A binder for this site on the Bacillus phage portal protein has a mixed surface to cover: a stretch of helices where methionines, leucines and aromatic rings lie among glutamates, lysines and arginines. It must shield nonpolar groups from water while leaving charged ones solvated or paired. All structures and binding effects here are computed, with nothing measured.

The target sequence: MTVIKVNLEETVQEFEIGGKVYRLAYDDESLGRYLRRMRAFYRSSVDATNKKFDEMTEAEQDEMTAKALKEAEEIMDTFFGEGSFHPIYEACGKSMQNLYNVIEAVGEFLEDKASKVKAEKRASYVNRK

The starting design, a 70-residue minibinder: MSSSSFFARFLKIQKKQLKKIARWRIIIDGFFNGVSDEILQEFLDKLDEADDADDIIEAFDAFLEYLEDQ

The two are predicted to dock like this:
Amino acid sequence: MTVIKVNLEETVQEFEIGGKVYRLAYDDESLGRYLRRMRAFYRSSVDATNKKFDEMTEAEQDEMTAKALKEAEEIMDTFFGEGSFHPIYEACGKSMQNLYNVIEAVGEFLEDKASKVKAEKRASYVNRK
Amino acid sequence: MSSSSFFARFLKIQKKQLKKIARWRIIIDGFFNGVSDEILQEFLDKLDEADDADDIIEAFDAFLEYLEDQ
């Protein structure tokens, strides 16, 4: 009877943000947690598409901004562990755009791990030699 | 009116994130529901062609409808 060896890949990726290293787990349980946060984030983004700044009071604008920061905090702490948001946000210069760029980088990594079509395109380029 | 200008820019950023978030959800929800790579790519292509928020929402809702029918 021949023994078949199965290579097992670690399901953790390190990200360096502002000179500090953070660990992103991408096992099935972790992915499920990320999906729940992404569902909430999607709903908030849909709500934002229905808003015009000239129709909102200053208080409503502040509330929306505060809600967006709170959601980003929940996403960062879910990705990288409790307490991760504040040092990342400081490293981002307290910029929502820079903060969303971090979320985008995580999303692109997860896309690369999940999408066979994108991986096949990369492998096609590399393997044609 | 620099605070109104700031909030207008903030809203633009939020609207831009809608397509990226929808893309992530298609990929991850597709992963958990065993959607084939070919079908997943069809939905991603439809999403990528969307030009405004209504088209993005329509493309994503079509994906959710597909999942529900499976």
């Amino acid at each position: 009877m021949t023994v078949i060896k199965v290579n097992l890949e670690e399901t953790v990726q390190e990200f360096e943000i502002g000179g500090k290293v953070y660990r992103l787990a991408y096992d099935d349980e972790s992915l499920g947690r990320y999906l729940r946060r992404m569902r909430a984030f999607y709903r908030s983004s849909v709500d934002a598409t229905n808003k015009k700044f000239d129709e909102m009071t200053e208080a409503e604008q502040d509330e929306m901004t505060a809600k967006a920061l709170k959601e980003a905090e929940e996403i960062m702490d879910t990705f990288f562990g409790e307490g991760s948001f504040h040092p990342i946000y400081e490293a981002c210069g307290k910029s929502m755009q820079n903060l969303y760029n971090v979320i985008e980088a995580v999303g692109e990594f997860l896309e690369d791990k999940a999408s066979k079509v994108k991986a096949e395109k990369r492998a096609s380029y590399v393997n044609r030699k | 009116m620099s605070s109104s200008s700031f909030f207008a820019r903030f809203l633009k950023i939020q609207k831009k994130q809608l397509k990226k978030i929808a893309r992530w959800r298609i990929i991850i929800d597709g992963f958990f529901n065993g959607v084939s790579d070919e079908i997943l790519q069809e939905f991603l292509d439809k999403l990528d062609e969307a030009d405004d928020a209504d088209d993005i929402i329509e493309a994503f809702d079509a994906f959710l409808e597909y999942l529900e029918d499976q």

The binder's first helix supplies most of the starting interface. Each variant is made from, and compared with, the best design so far, which we call the reference.

Swapping in isoleucine in place of Ala53 is predicted to weaken binding. The alanine, on the third helix, rests against target Thr49. A branched side chain may crowd that spot, but the variant has no reliable pose to inspect.

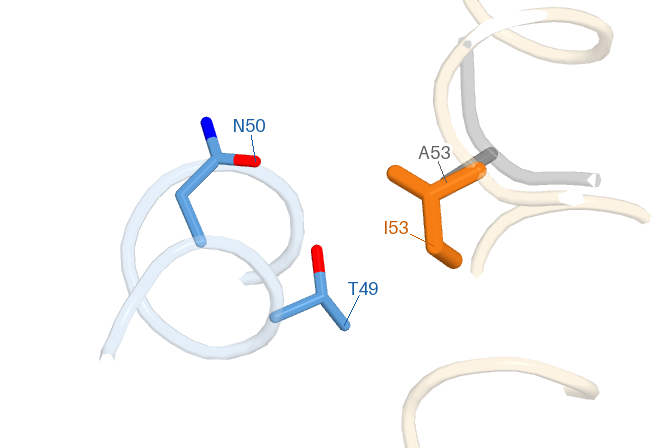
Isoleucine (orange) in place of Ala53 (gray), with target Thr49 and Asn50 in blue. Dashes in these pictures mark polar contacts in a single prediction; the text counts only contacts that most of the models share.

Think of valine in place of Ile27 as a predicted upgrade. This first-helix position still touches target Glu111, and binder Phe31 now reaches target Ala114, perhaps because the shorter side chain lets the helix settle closer. The variant becomes the reference.

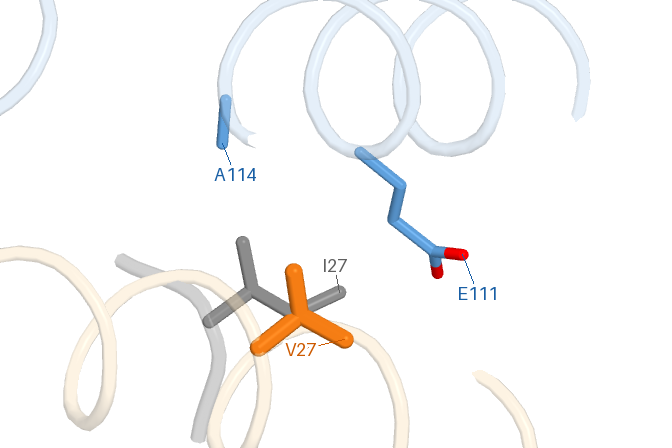
Valine in place of Ile27, beside target Glu111 and Ala114.

With phenylalanine in place of Ile13, we'd expect weaker binding than the reference's. The ring meets target Gln97 and Tyr100 just as isoleucine does, so its bulk buys no new partner, while farther along the helix Phe31 loses target Ala114.

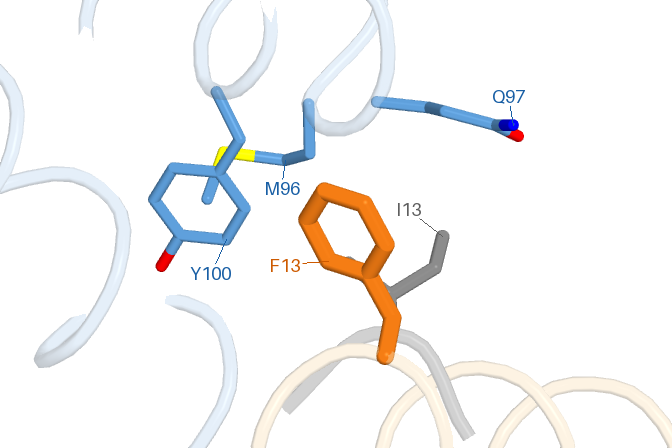
Phenylalanine in place of Ile13, near target Met96, Gln97 and Tyr100.

Here tyrosine in place of Trp24 sharply lowers predicted binding. The tryptophan spreads from the first helix across target Tyr34, Leu35, Met38, Gly107 and Leu110. The variant cannot be placed with confidence; a smaller, more polar ring may cover this patch poorly, given the binder residues around it.

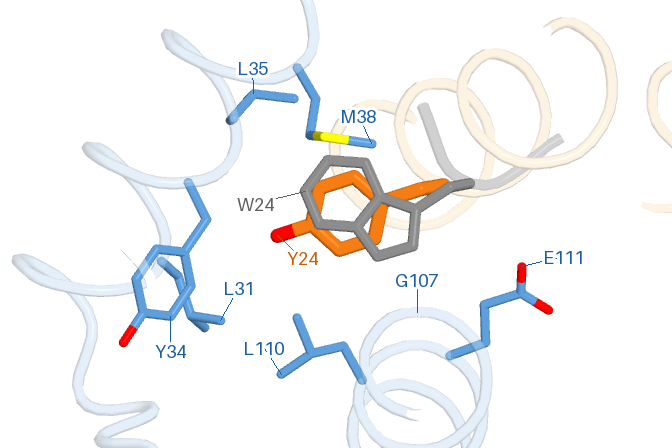
Tyrosine in place of Trp24, laid onto the reference pose near target Leu35, Met38 and Gly107.

Between the reference and a variant with methionine in place of Leu18, the better predicted binder is by far the reference. Leucine lies against target Tyr42, Ser45 and Val46. A longer, more flexible chain may fit badly there, though no dependable pose shows it.

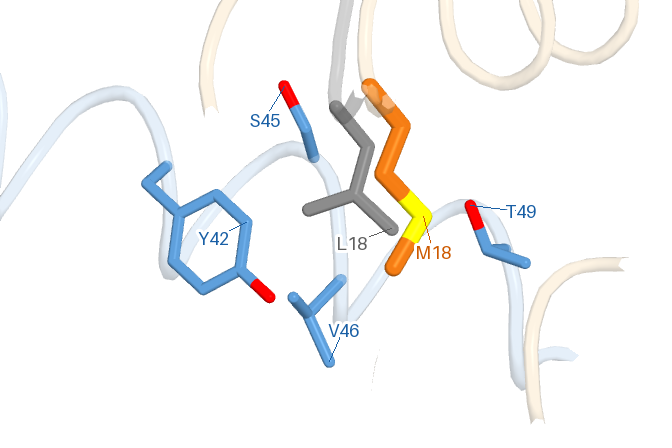
Methionine in place of Leu18, beside target Tyr42, Ser45 and Val46.

Methionine in place of Gln17 is expected to favor complex formation. Both touch target Tyr100, and a thioether plausibly suits that ring better than a polar amide does. Binder Trp24 also trades target Tyr34 and Leu35 for Ile103, Glu104 and Glu111. We carry the methionine forward.

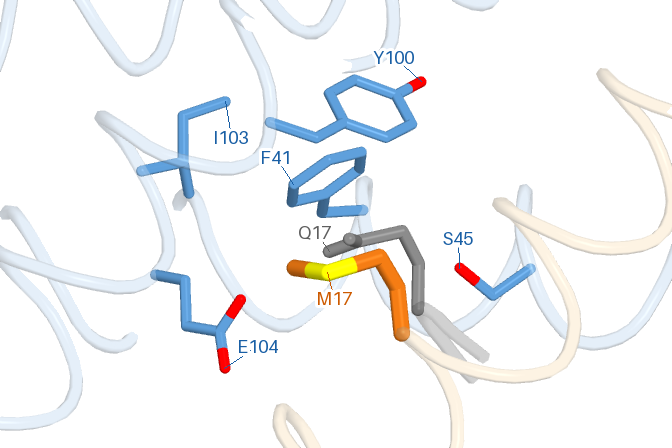
Methionine in place of Gln17, near target Phe41, Tyr100 and Ile103.

Putting tyrosine in place of Trp24 on this new reference leaves a far weaker binder in the model. The tryptophan now spans target Met38, Ile103, Glu104, Gly107 and Glu111, and exchanging it alone again leaves the pose uncertain.

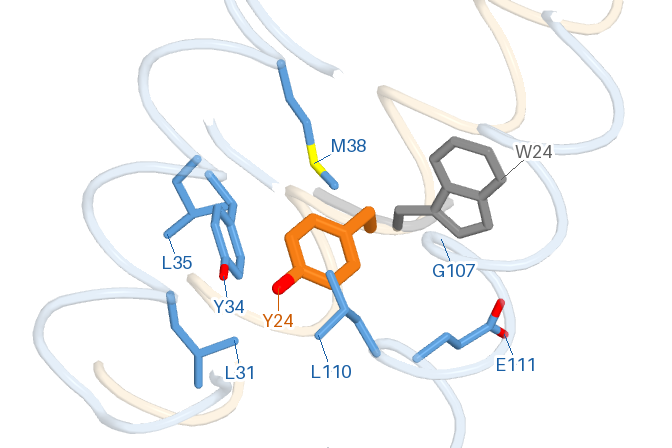
Tyrosine in place of Trp24, overlaid on the reference pose by target Met38, Gly107 and Glu111.

Tyrosine in place of Lys16 counts as a neutral change for predicted binding. The lysine has no steady partner, whereas tyrosine hydrogen-bonds to target Glu104, and binder Trp24 gains a bond to target Glu108. Such bonds may merely replace those to water. The reference stands.

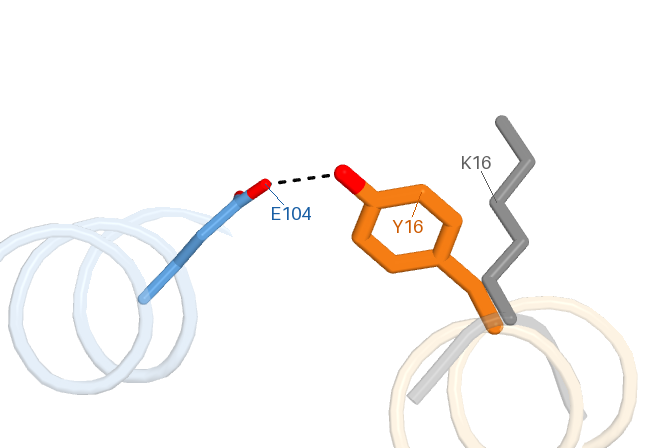
Tyrosine in place of Lys16, beside target Glu104.

With glycine in place of Met17, valine in place of Ile21, tyrosine in place of Phe32 and arginine in place of Asp37, we'd expect much weaker binding. In the reference, the first three touch target residues including Tyr100, Phe41 and Leu31, respectively, and Asp37 on the second helix pairs with target Lys118. Lost packing, a helix loosened by glycine and charge repulsion are all plausible, but the pose is unresolved and the causes inseparable.

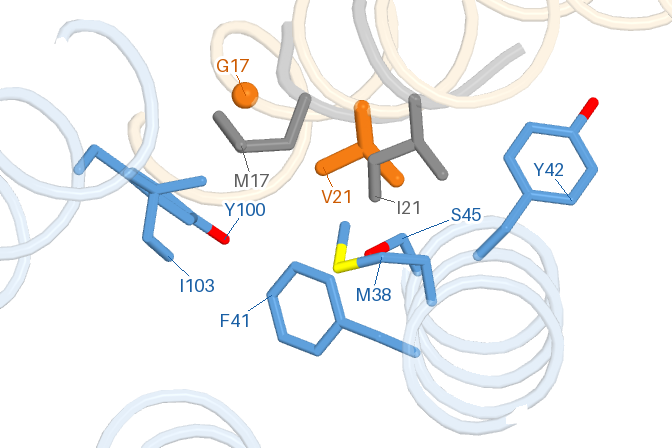
Valine in place of Ile21 and glycine in place of Met17, near target Phe41, Tyr42 and Tyr100.

Here glutamate in place of each of Phe7, Gln14 and Lys20, with isoleucine in place of Leu18, greatly lowers computed binding. No trustworthy pose emerges. The changes put at risk packing around target Phe53 and Tyr42 and a hydrogen bond to target Tyr100, and they reverse the charge paired with target Glu104. Any of these could contribute.

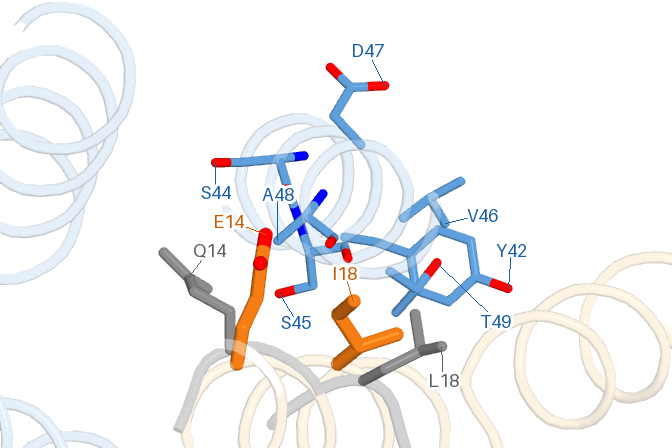
Glutamate in place of Gln14 and isoleucine in place of Leu18, laid onto the reference pose near target Tyr42, Ser45 and Ala48.

Of the reference and a variant with aspartate in place of Ser36, neither is predicted to bind better. This loop position makes no steady contact with the target in either form, and serine stays.

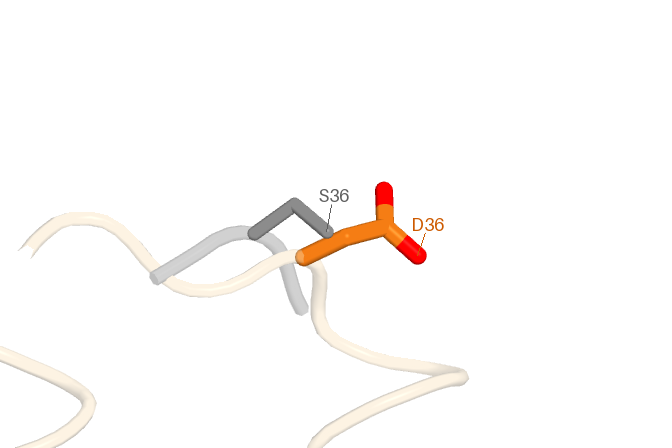
Aspartate in place of Ser36, with no target residue close enough to draw.

Methionine in place of Ala22 is predicted to disfavor complex formation strongly. Alanine only grazes target Tyr42; methionine lies against it, while binder Arg23 loses its packing with target Glu111. The extra bulk may nudge the helix out of its seat.

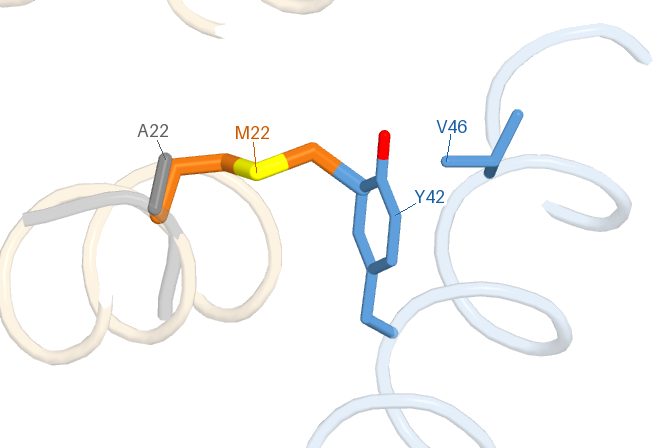
Methionine in place of Ala22, beside target Tyr42 and Val46.

Swapping in threonine in place of Lys15, methionine in place of Ile21, tyrosine in place of Trp24 and glutamate in place of Asp29 gives a stronger predicted binder. Thr15 lets go of target Thr49. Met21 keeps target Phe41, leaves Tyr42 and reaches Met38 and Ile75. Tyr24 sits against target Met38 and Gly107 and hydrogen-bonds to the backbone of Glu104, while Glu29 adds a salt bridge to target Arg39.

All four changes enter the reference, including the tyrosine that fares so badly alone. Perhaps Met21, a helical turn away, fills space that the smaller ring leaves, but no variant isolates that pairing.

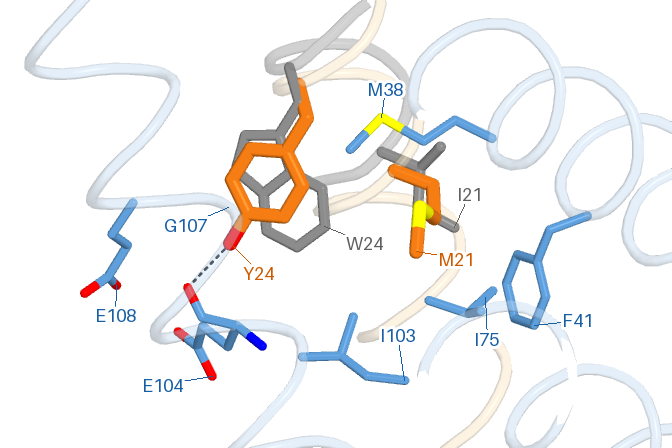
Tyrosine in place of Trp24 and methionine in place of Ile21, among target Met38, Phe41, Ile75 and Glu104.

Think of isoleucine in place of Arg25 as a large upgrade to predicted binding. The arginine lies against target Met38, Arg39 and Tyr42, bringing two positive charges close together. Isoleucine keeps those neighbors and adds target Leu35, so it probably both relieves repulsion and improves nonpolar packing. This variant is the new reference.

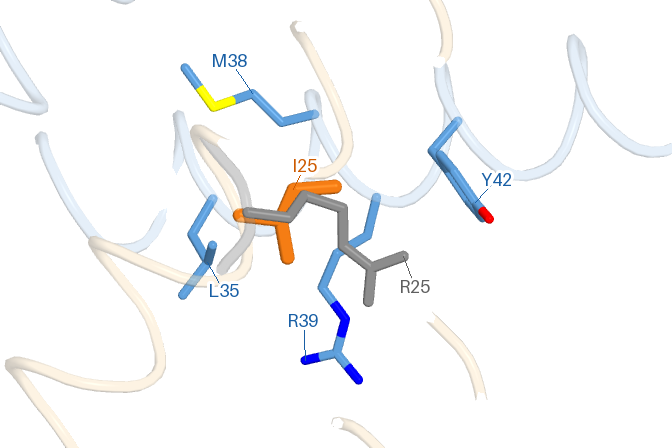
Isoleucine in place of Arg25, among target Leu35, Met38, Arg39 and Tyr42.

For lysine in place of Phe7, histidine in place of Arg23, lysine in place of Glu29 and methionine in place of Ile56, we'd expect binding far below the reference's. The pose shifts, and the salt bridges to target Glu111 and Arg39 disappear. Lys7 pairs with target Asp62 but leaves Met56 and Met64, and binder Met56 leans more fully on target Tyr42. The losses seem to outweigh the gains, though no single change can be blamed.

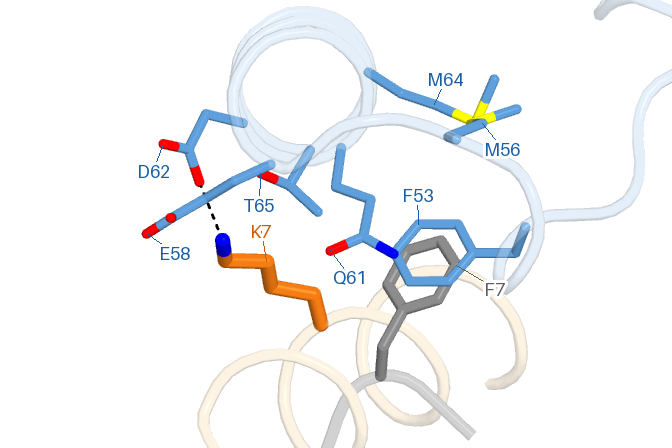
Lysine in place of Phe7, near target Phe53, Gln61, Asp62 and Met64.

Here tyrosine in place of Phe60 keeps modelled binding steady. Either ring reaches target Tyr42 from the third helix, and the hydroxyl finds no evident partner. Phenylalanine stays.

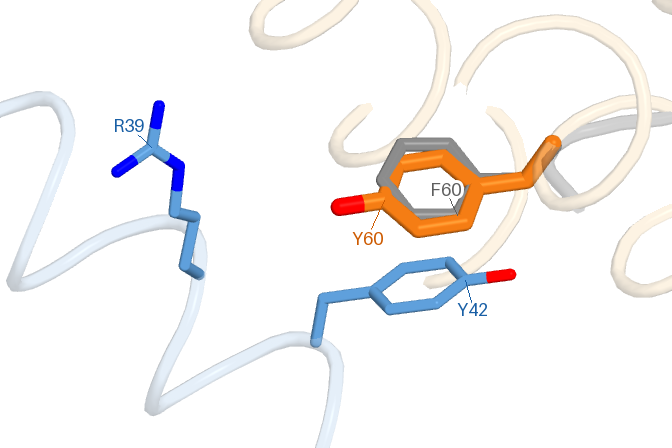
Tyrosine in place of Phe60, beside target Arg39 and Tyr42.

Between the reference and a variant with glutamine in place of Phe7, the prediction favors neither. Glutamine keeps target Phe53 but gives up Met56, Gln61 and Met64. New contacts, including binder Phe6 with target Gln61 and binder Leu11 with target Thr49, may compensate. The reference is unchanged.

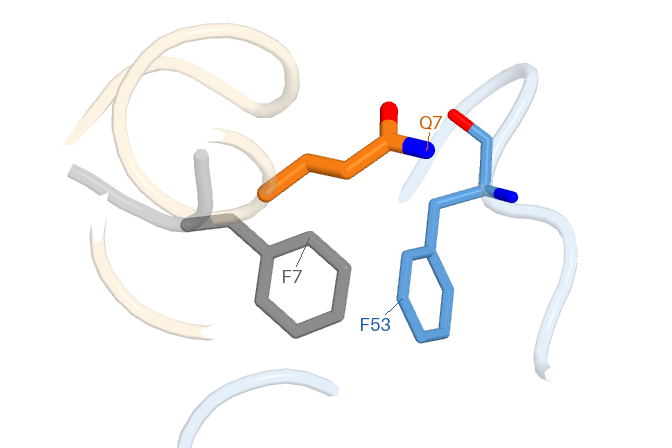
Glutamine in place of Phe7 beside target Phe53, with the old binder laid onto the new pose.

Alanine in place of Leu18 is expected to leave complex formation about the same, and it is not carried forward. Alanine retains target Ser45 and loses Tyr42, which binder Ile56 picks up. Set beside the methionine result, this suggests that the position tolerates shortening better than lengthening.

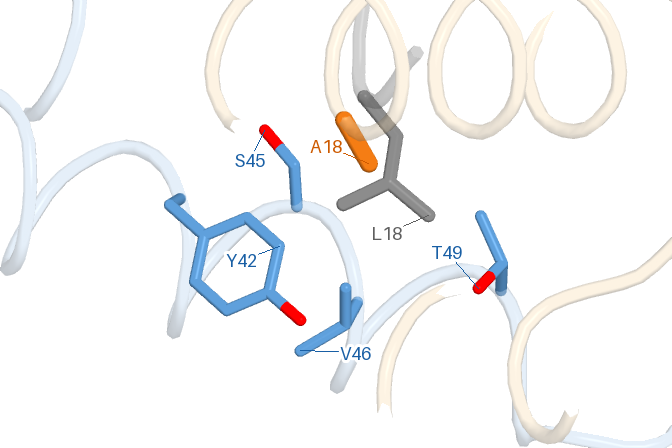
Alanine in place of Leu18, near target Tyr42, Ser45 and Val46.

Swapping in histidine in place of Met21, leucine in place of Ile28, aspartate in place of Glu29 and threonine in place of Phe60 leaves a much weaker predicted binder. His21 no longer reaches target Ile75, and Leu28 loses target Leu110 and only brushes Leu35 and Met38. Asp29 still pairs with target Arg39, and Thr60 still meets target Tyr42. Thinner nonpolar packing is a reasonable explanation, although the changes are not tested apart.

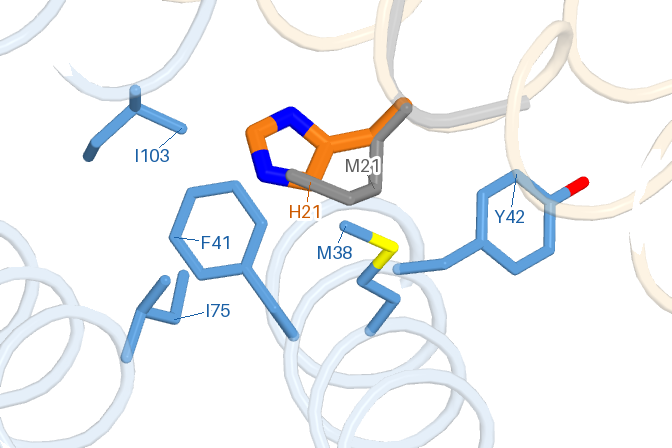
Histidine in place of Met21, among target Met38, Phe41 and Ile75.

The best design overall is therefore the variant that introduces Ile25, which also carries Thr15, Met17, Met21, Tyr24, Val27 and Glu29. It is predicted to bind far better than the start, with a confidently modelled interface.

Its sequence: MSSSSFFARFLKIQTKMLKKMARYIIVIEGFFNGVSDEILQEFLDKLDEADDADDIIEAFDAFLEYLEDQ

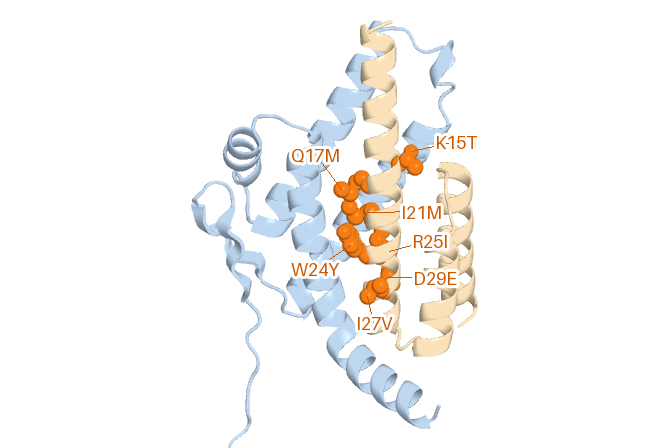
The final complex, with the target pale blue, the binder pale orange and side chains that differ from the start as orange spheres.

The predictions favor a long helix with a nonpolar center. Binder Met17 and Met21 reach toward target Phe41, Ile75, Tyr100 and Ile103, while binder Ile25 and Ile28 cover target Leu35 and Met38. Position 24 suits an aromatic ring chosen together with its neighbors, since tyrosine is favored only in combination, and position 27 prefers valine to isoleucine. Toward the ends of the helix, binder Phe10 and Leu11 meet target Met64, Phe31 meets target Ala114, and Phe32 meets target Leu31.

Around that center, the favored design matches polar groups: Gln14 with target Tyr100, Arg23 with target Glu111, and Glu29 with target Arg39. Positions 7, 16, 36 and 60 each accept a single change without predicted gain. The predictions argue against extra bulk at binder positions 13, 22 and 53, a longer chain at 18, and combinations that thin the central packing or break charge pairs. At position 25, beside target Arg39, they strongly favor a nonpolar side chain over another positive charge.